Fitting a nanobody to a Comamonas pRiA4b ORF-3 family protein

A surface made of small side chains and exposed backbone poses an awkward chemical problem. A binder has to cover nonpolar patches while offering partners to the polar groups from which it strips water. The site considered here, on a plasmid pRiA4b ORF-3 family protein from Comamonas, mixed greasy strand residues with loops bearing glycines, amides and acids. Every structure and outcome below was a computational prediction, and none came from an experiment.

The target sequence was: MPPSVSRCAYQLHVQLQGTTPAVWRRLVVAERTSLAQLHRIVQTVLGWHQPQPYCFEIAGQRYGQPNPDDPNDPTMDARRYTLGQLQQHGPVPMAHSVGGGEGVALLRIRVEAVQPLTALLVIPDCLDGRHQPDGSAFDIAAARLRVQALQAQPQKAGECLI

The starting nanobody was: EVQLVESGGGLVQPGGSLRLSCAASGFTFSSAILAWFRQAPGKEREGVSGIFIDFGIKYYADSVKGRFTISSDNAKNTVYLQMNSLRPEDTAVYYCARSKANTDLEDLPKTVDYWGKGTLVTVSS

Predicted complex (target, then binder):
């Protein structure tokens, strides 16, 4: 029998720092989701539609939008790193910041579970959440539609966990 | 340059209402985090509420939830704090402040880079 190649999905908990009431989302995304795609999914599920500078800090490394004119910029390109690559040795918490100049919105993202992709699993998806950033009630049905409309960048056929 | 000017304080009876204003200038208003703090006599300054306009983020201390509402008028570069159902323990000097990052209200003073001069609110019979 030829070996079966499966893709993995990550269940993520995303929490906006400092809010009361607590603002959080539970997402399912493909392991080949880049950090740039994750940023867009997170913005969408929080109702943030304007392009913004952003950064991730993961295990002491910074990922974002490196300045091509600064060869000393230590920022890794978020388009080139996937969740699978960054979480391959077990869950590592991710700090995410959005905005710049005057102030930033801070989020924490953690992997809650890793599961095989199946034909029944919708990707990307929002599974659960509480509150909007302004404290009003969260409309999960609307969030699911917007998130599901965001297709992950094309993934290589048949690759998973490698 | 950076200016935060509070107004709207005064004396009010318990159960009454006041609306505080913070007129801001010298920076890009909608991309900043603005917050209300208060300091009662003999107490530490504490966070009350905050707003991050570009992201639609709002914060409230547990002690004021359901009674206070933060809002903004971007055309006037002004943040408001609507204070309803006021209690004697709400008596304090209220300060407008600008923060560099959203964080827990307990930690928010650590990220403040400008404080207004304050406006006094007295809730008394």
């Amino acid at each position: 029998m030829p070996p079966s190649v499966s893709r993995c999905a990550y269940q993520l908990h995303v929490q906006l720092q400092g809010t009361t009431p607590a603002v959080w989302r539970r997402l399912v995304v493909a392991e080949r989701t880049s950090l740039a795609q994750l940023h867009r999914i997170v913005q969408t599920v929080l109702g943030w539609h304007q392009p913004q500078p952003y950064c991730f800090e993961i295990a002491g490394q910074r990922y974002g939008q490196p300045n091509p004119d600064d060869p000393n910029d230590p920022t890794m390109d978020a388009r080139r790193y996937t969740l699978g690559q960054l979480q391959q040795h077990g869950p590592v918490p991710m700090a995410h910041s959005v905005g710049g100049g005057e102030g930033v919105a801070l989020l924490r993202i953690r992997v809650e579970a890793v599961q095989p992709l199946t034909a029944l699993l919708v990707i990307p998806d929002c599974l659960d959440g509480r509150h909007q950033p302004d404290g009003s009630a969260f409309d999960i049905a609307a969030a699911r539609l917007r998130v599901q409309a965001l297709q992950a960048q094309p993934q290589k056929a048949g690759e998973c966990l490698i | 340059e950076v200016q935060l000017v509070e107004s709207g304080g005064g004396l009010v009876q318990p159960g009454g209402s006041l609306r505080l204003s913070c007129a801001a200038s010298g920076f890009t208003f909608s991309s900043a985090i603005l917050a209300w703090f208060r300091q009662a006599p003999g107490k530490e300054r504490e966070g009350v509420s905050g707003i991050f306009i570009d992201f639609g983020i709002k914060y409230y201390a547990d002690s004021v939830k359901g009674r206070f509402t933060i809002s903004s008028d971007n055309a006037k570069n002004t943040v408001y704090l609507q204070m309803n159902s006021l209690r004697p323990e709400d008596t304090a000097v209220y300060y407008c402040a600008r923060s560099k990052a959203n964080t827990d209200l307990e930690d928010l003073p650590k990220t403040v880079d400008y404080w207004g001069k304050g406006t006094l609110v007295t809730v008394s019979s």

Residues were numbered sequentially along each chain, without an antibody numbering scheme. Each mutant was built from, and compared with, the best design so far, called the incumbent.

My read on F55L was a large predicted loss of affinity. In the binder's CDR2 loop, F55 had nestled against target W48, Q52, V98, G99 and A105, with its backbone hydrogen-bonded to W48. Leucine offered less nonpolar surface, which may have mattered in this design, but the mutant could not be placed reliably on the target. The starting design stayed.

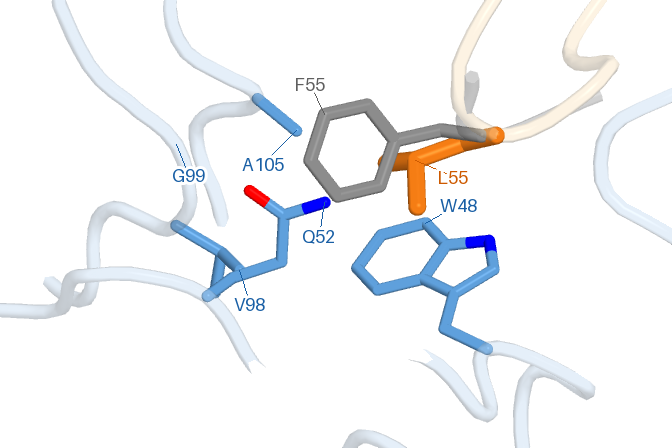
F55L overlaid on the earlier pose, with the old side chain gray, the new one orange, and target W48, Q52, V98, G99 and A105 blue. Here and below, any dashes link polar atoms that lie close in one sampled model; the text goes by what most predictions agree on, which may be fewer bonds.

Introduced into CDR3, N102W was predicted to impair binding. The asparagine had hydrogen-bonded to the backbone of target Q17 and paired its own backbone with target V104. Tryptophan kept the Q17 bond and both touched and bonded to target G18, but the V104 pairing disappeared. That loss may have outweighed the added surface, and the mutant was dropped.

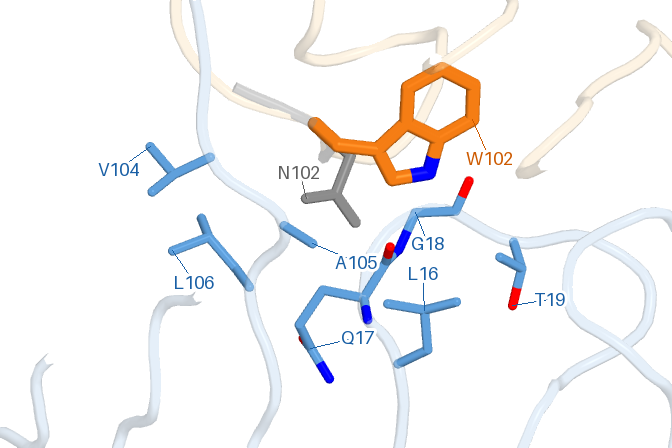
N102W among target Q17, G18, V104 and their neighbors.

Between the incumbent and F27R/T28K/F52Q, the better predicted binder was by far the incumbent. Binder F27 and T28, in CDR1, had only grazed target E102, whereas F52 in CDR2 had covered target G103, V104 and A105. No dependable complex emerged. A polar amide over that nonpolar patch was a plausible cause, though the replacements could not be judged separately.

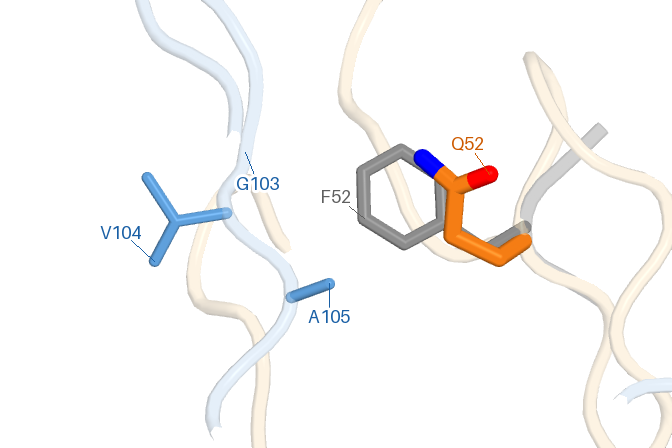
F52Q superimposed on the earlier pose beside target G103, V104 and A105.

The binder with Y59F was expected to bind far less avidly than the incumbent. This CDR2 tyrosine had rested on target G18 and T19, and without its hydroxyl the binding arrangement became uncertain. No hydrogen bond had been seen for that group, so the contacts did not explain the loss. Tyrosine stayed.

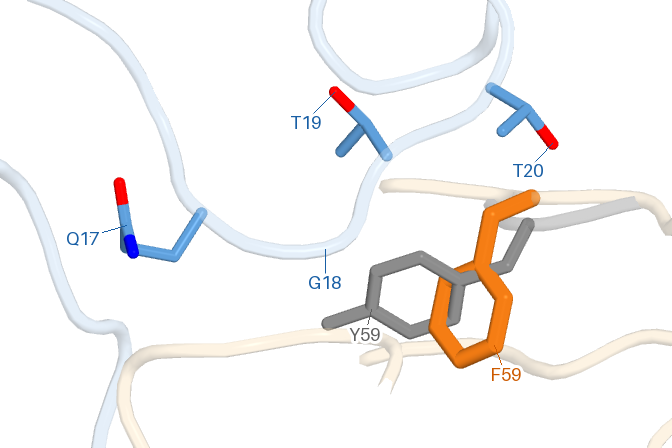
Y59F laid over the earlier pose near target Q17, G18, T19 and T20.

With D54K/A101V/N102W, the modelled binder held the target more firmly. In CDR2, K54 touched and hydrogen-bonded to target Q52, which the shorter aspartate had scarcely reached. In CDR3, V101 met target L106 with more hydrocarbon than alanine could supply. Binder W102 again engaged target Q17 and G18, this time keeping the backbone pairing with V104. Elsewhere, binder Y59 shifted from target T19 to T20, and binder K100 settled against target E102.

Since tryptophan alone had hurt, one or both companions probably supplied the gain or helped the ring fit. This mutant became the incumbent.

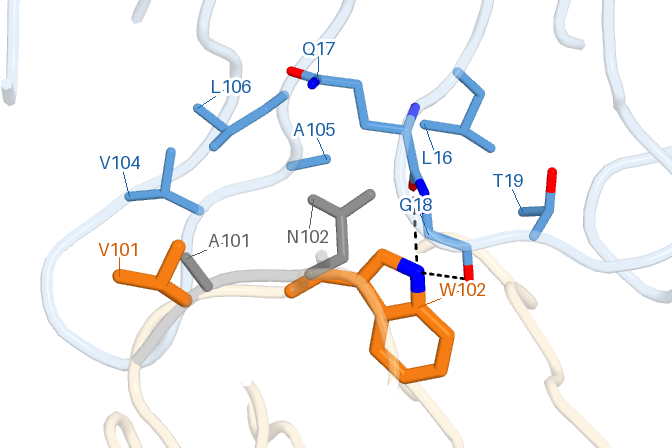
N102W and A101V with target Q17, G18, V104, L106 and nearby residues.

For F27L, my read of the prediction was no real difference in affinity. Both side chains at this CDR1 position merely brushed target E102, so little was at stake there. A hydrogen bond from binder K100 to the backbone of target G101 vanished without evident cost, and the incumbent was kept.

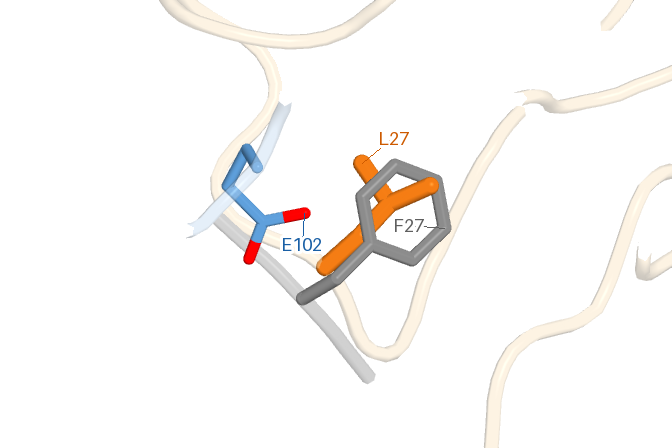
F27L next to target E102.

Introducing T28R/F52L/S99T had essentially no effect on computed binding. Binder L52 still covered target V104 and A105 but gave up G103, which gained a backbone pairing with binder S31 as that serine left target E102. Binder R28 touched E102 less than threonine had, and position 99 remained marginal. Binder Y59 moved from target T20 to G18 and T19, while binder K100 lost its bond to target G101. Gains and losses may have cancelled, and nothing was carried forward.

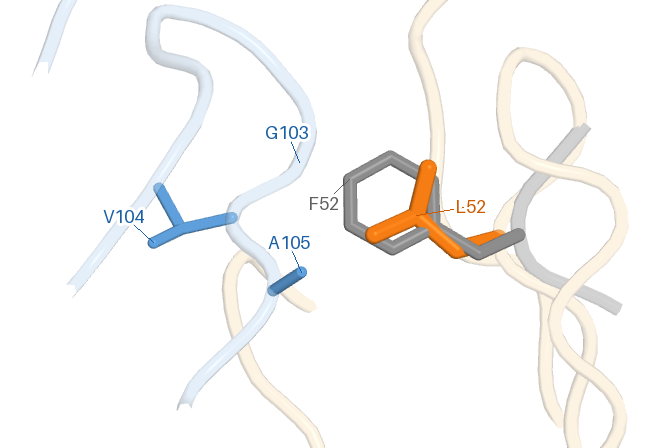
F52L facing target G103, V104 and A105.

Of the incumbent and F55Y, the incumbent was predicted to be much the better binder. Tyrosine kept the contacts with target W48, Q52, V98 and A105, lost G99, and even added a hydrogen bond to Q52. Those changes hardly accounted for so large a drop. Perhaps burying a hydroxyl in a mostly nonpolar spot cost more than the bond repaid.

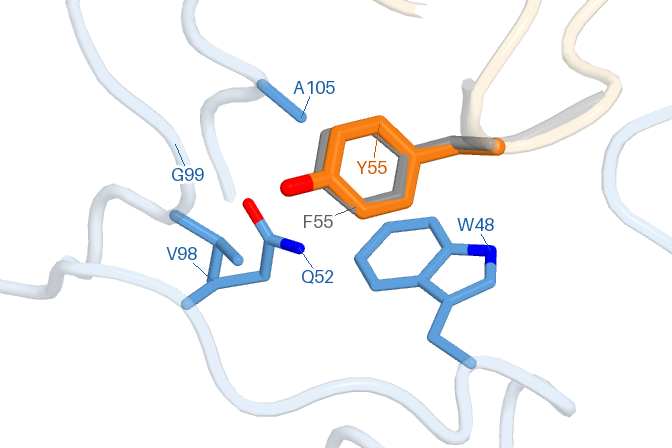
F55Y amid target W48, Q52, V98, G99 and A105.

The A32G/F55G/I57L mutant was expected to bind much less avidly than the incumbent, and was discarded. Binder A32 had been peripheral, but F55 and I57 had both leaned on target W48, with I57 also reaching target L16 and P133. The mutant found no convincing placement. Removing one side chain and reshaping the other could have dismantled this cluster, and the new glycines may also have loosened the loops.

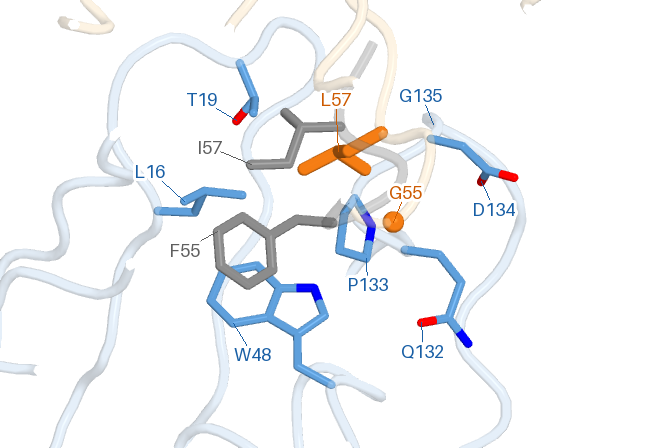
F55G and I57L overlaid on the earlier pose, with target residues including L16, W48, P133 and D134.

With S31G/F55E/D104M, the binder's predicted grip was far weaker. Binder S31 had touched target E102, and binder D104 had hydrogen-bonded to the backbone of target G18. The new contacts were too uncertain to read. Placing a charged glutamate against target W48 and V98 seemed especially costly, although any of the replacements could have contributed. The incumbent stood.

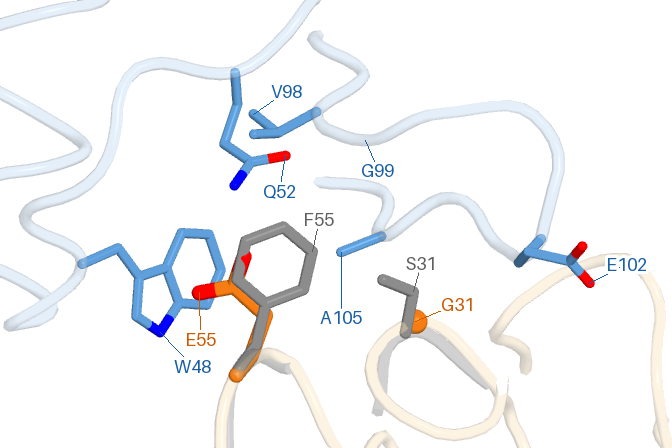
F55E and S31G set on the earlier pose near target W48, Q52, V98 and E102.

My read on F55L, now in the D54K/A101V/N102W background, was a predicted gain in affinity. Leucine preserved the backbone bond to target W48 and the packing with W48, Q52 and V98, while releasing G99 and A105. Binder W102 picked up target A105, and binder K54 lost its hydrogen bond to target Q52.

The same replacement had fared badly in the starting design. Possibly the tryptophan now covered surface that leucine left open. L55 joined the incumbent.

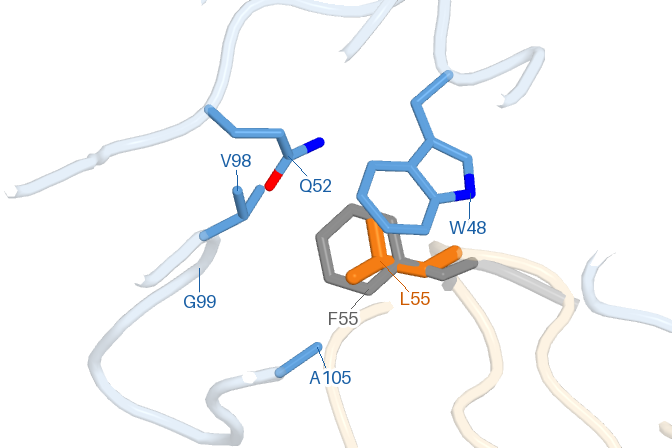
F55L with target W48, Q52, V98, G99 and A105.

Introduced into CDR1, I33N severely impaired modelled binding. Isoleucine had lain against target G103, whereas asparagine only skimmed target E102. CDR3 suffered too, as K100 let go of target G101 and E102, and W102 stopped packing against target G18. The nonpolar side chain may therefore have braced the neighboring loop, and it was retained.

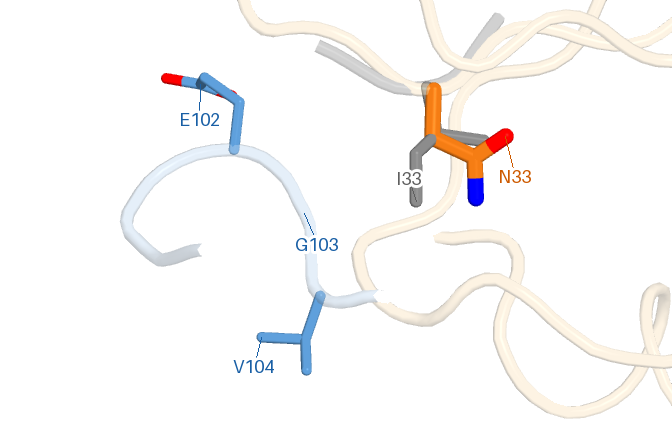
I33N beside target E102, G103 and V104.

Between the incumbent and K100R, neither was the better predicted binder. Arginine reproduced this CDR3 lysine's hydrogen bond to target G101, its contact with E102 and its backbone pairing with V104. Either long, positive side chain apparently suited the position, and lysine stayed.

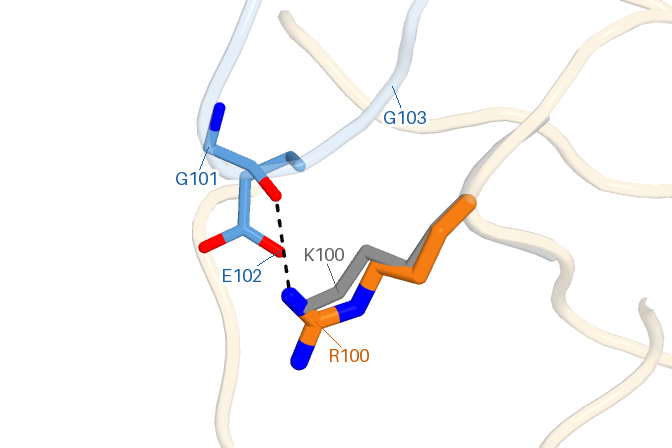
K100R alongside target G101, E102 and G103.

The binder with S31D/F52L/L55I was expected to bind far less avidly than the incumbent, and was set aside without a trustworthy structure. Binder S31 had touched target E102, so aspartate risked charge repulsion. Isoleucine, branching nearer the backbone than leucine, may have fitted poorly against target W48. F52L had been tolerated over target V104 and A105 before, but in different company, so the blame could not be assigned.

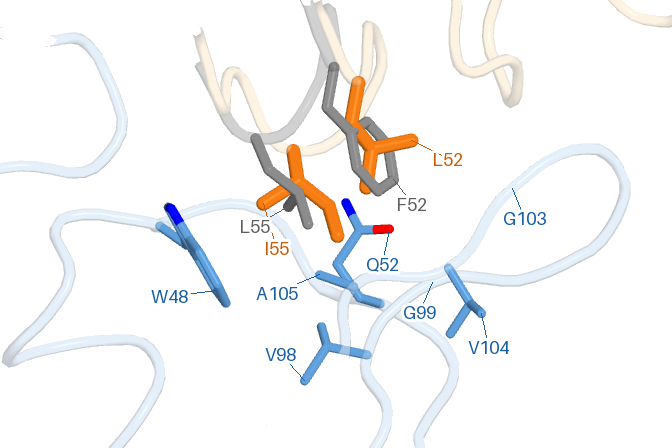
L55I and F52L superimposed on the earlier pose, with target residues including W48, Q52, V104 and A105.

With I57Y, the binder was computed to hold the target much less firmly. Isoleucine had fitted among target L16, W48 and P133, and the mutant's position on the target was unresolved. A long ring with a polar tip was probably too much for that nonpolar recess. Isoleucine remained.

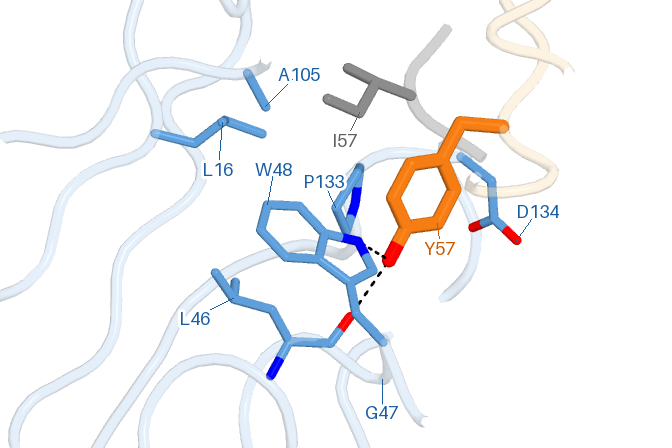
I57Y laid over the earlier pose among target L16, W48, P133 and their neighbors.

For S99P, my read was a predicted gain in affinity. Neither serine nor proline did more than graze target E102, but their CDR3 neighbors gained contacts. Binder K100 formed a salt bridge with target E102 and a hydrogen bond to its backbone, while binder W102 added a backbone pairing with target L106. Proline restricts backbone rotation, so it may have held the loop in a suitable shape. The replacement was kept.

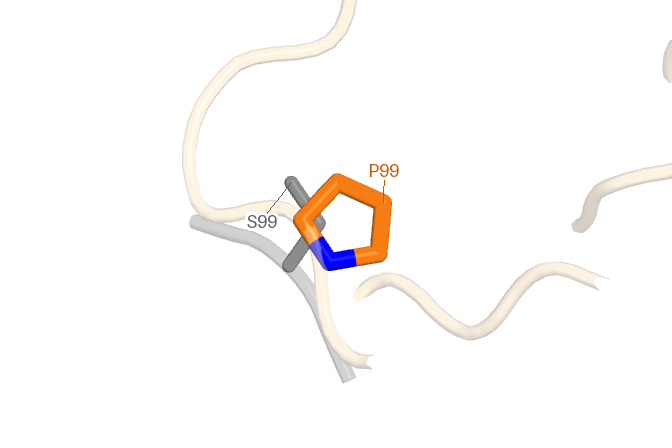
S99P, with no target residue close enough to be drawn.

The best design overall carried D54K/F55L/S99P/A101V/N102W. It had a confidently modelled interface and was predicted to bind far better than the start.

Its sequence was: EVQLVESGGGLVQPGGSLRLSCAASGFTFSSAILAWFRQAPGKEREGVSGIFIKLGIKYYADSVKGRFTISSDNAKNTVYLQMNSLRPEDTAVYYCARPKVWTDLEDLPKTVDYWGKGTLVTVSS

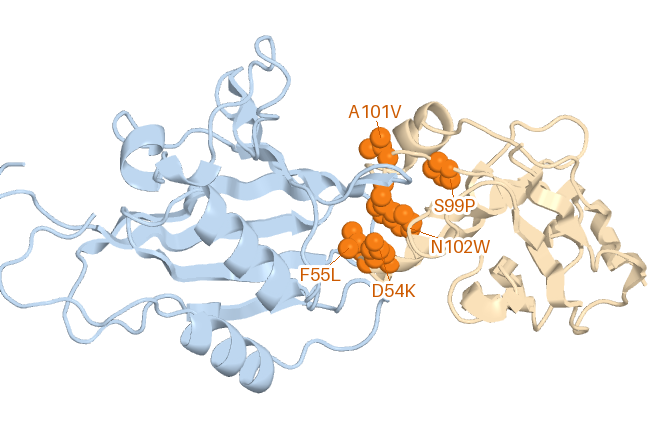
The whole final complex, with the target pale blue, the binder pale orange and side chains differing from the start as orange spheres.

For this target, the predictions favored a nonpolar core surrounded by backbone hydrogen bonds. Binder L55 and I57 carried the contact around target W48, while binder I33 and F52 covered target G103 to A105. Binder G56 and K58 paired with the backbones of target D134 and P133. In CDR3, the favored combination was proline at 99, a long positive side chain at 100, valine at 101 and tryptophan at 102, with the loop's backbone paired to target V104 and L106. Complementary charges completed the interface, with binder R98 and K100 meeting target E102 and binder D104 meeting target R108.

The predictions argued against asparagine at binder position 33, tyrosine at 55 or 57, and removal of the hydroxyl at 59. Polar or charged residues at 52 or 55 and an acid at 31 also appeared in poor combinations, though that evidence was less direct. Context mattered as much as chemistry: L55 and W102 each weakened predicted binding when placed alone in the starting nanobody, yet both belonged to the best design.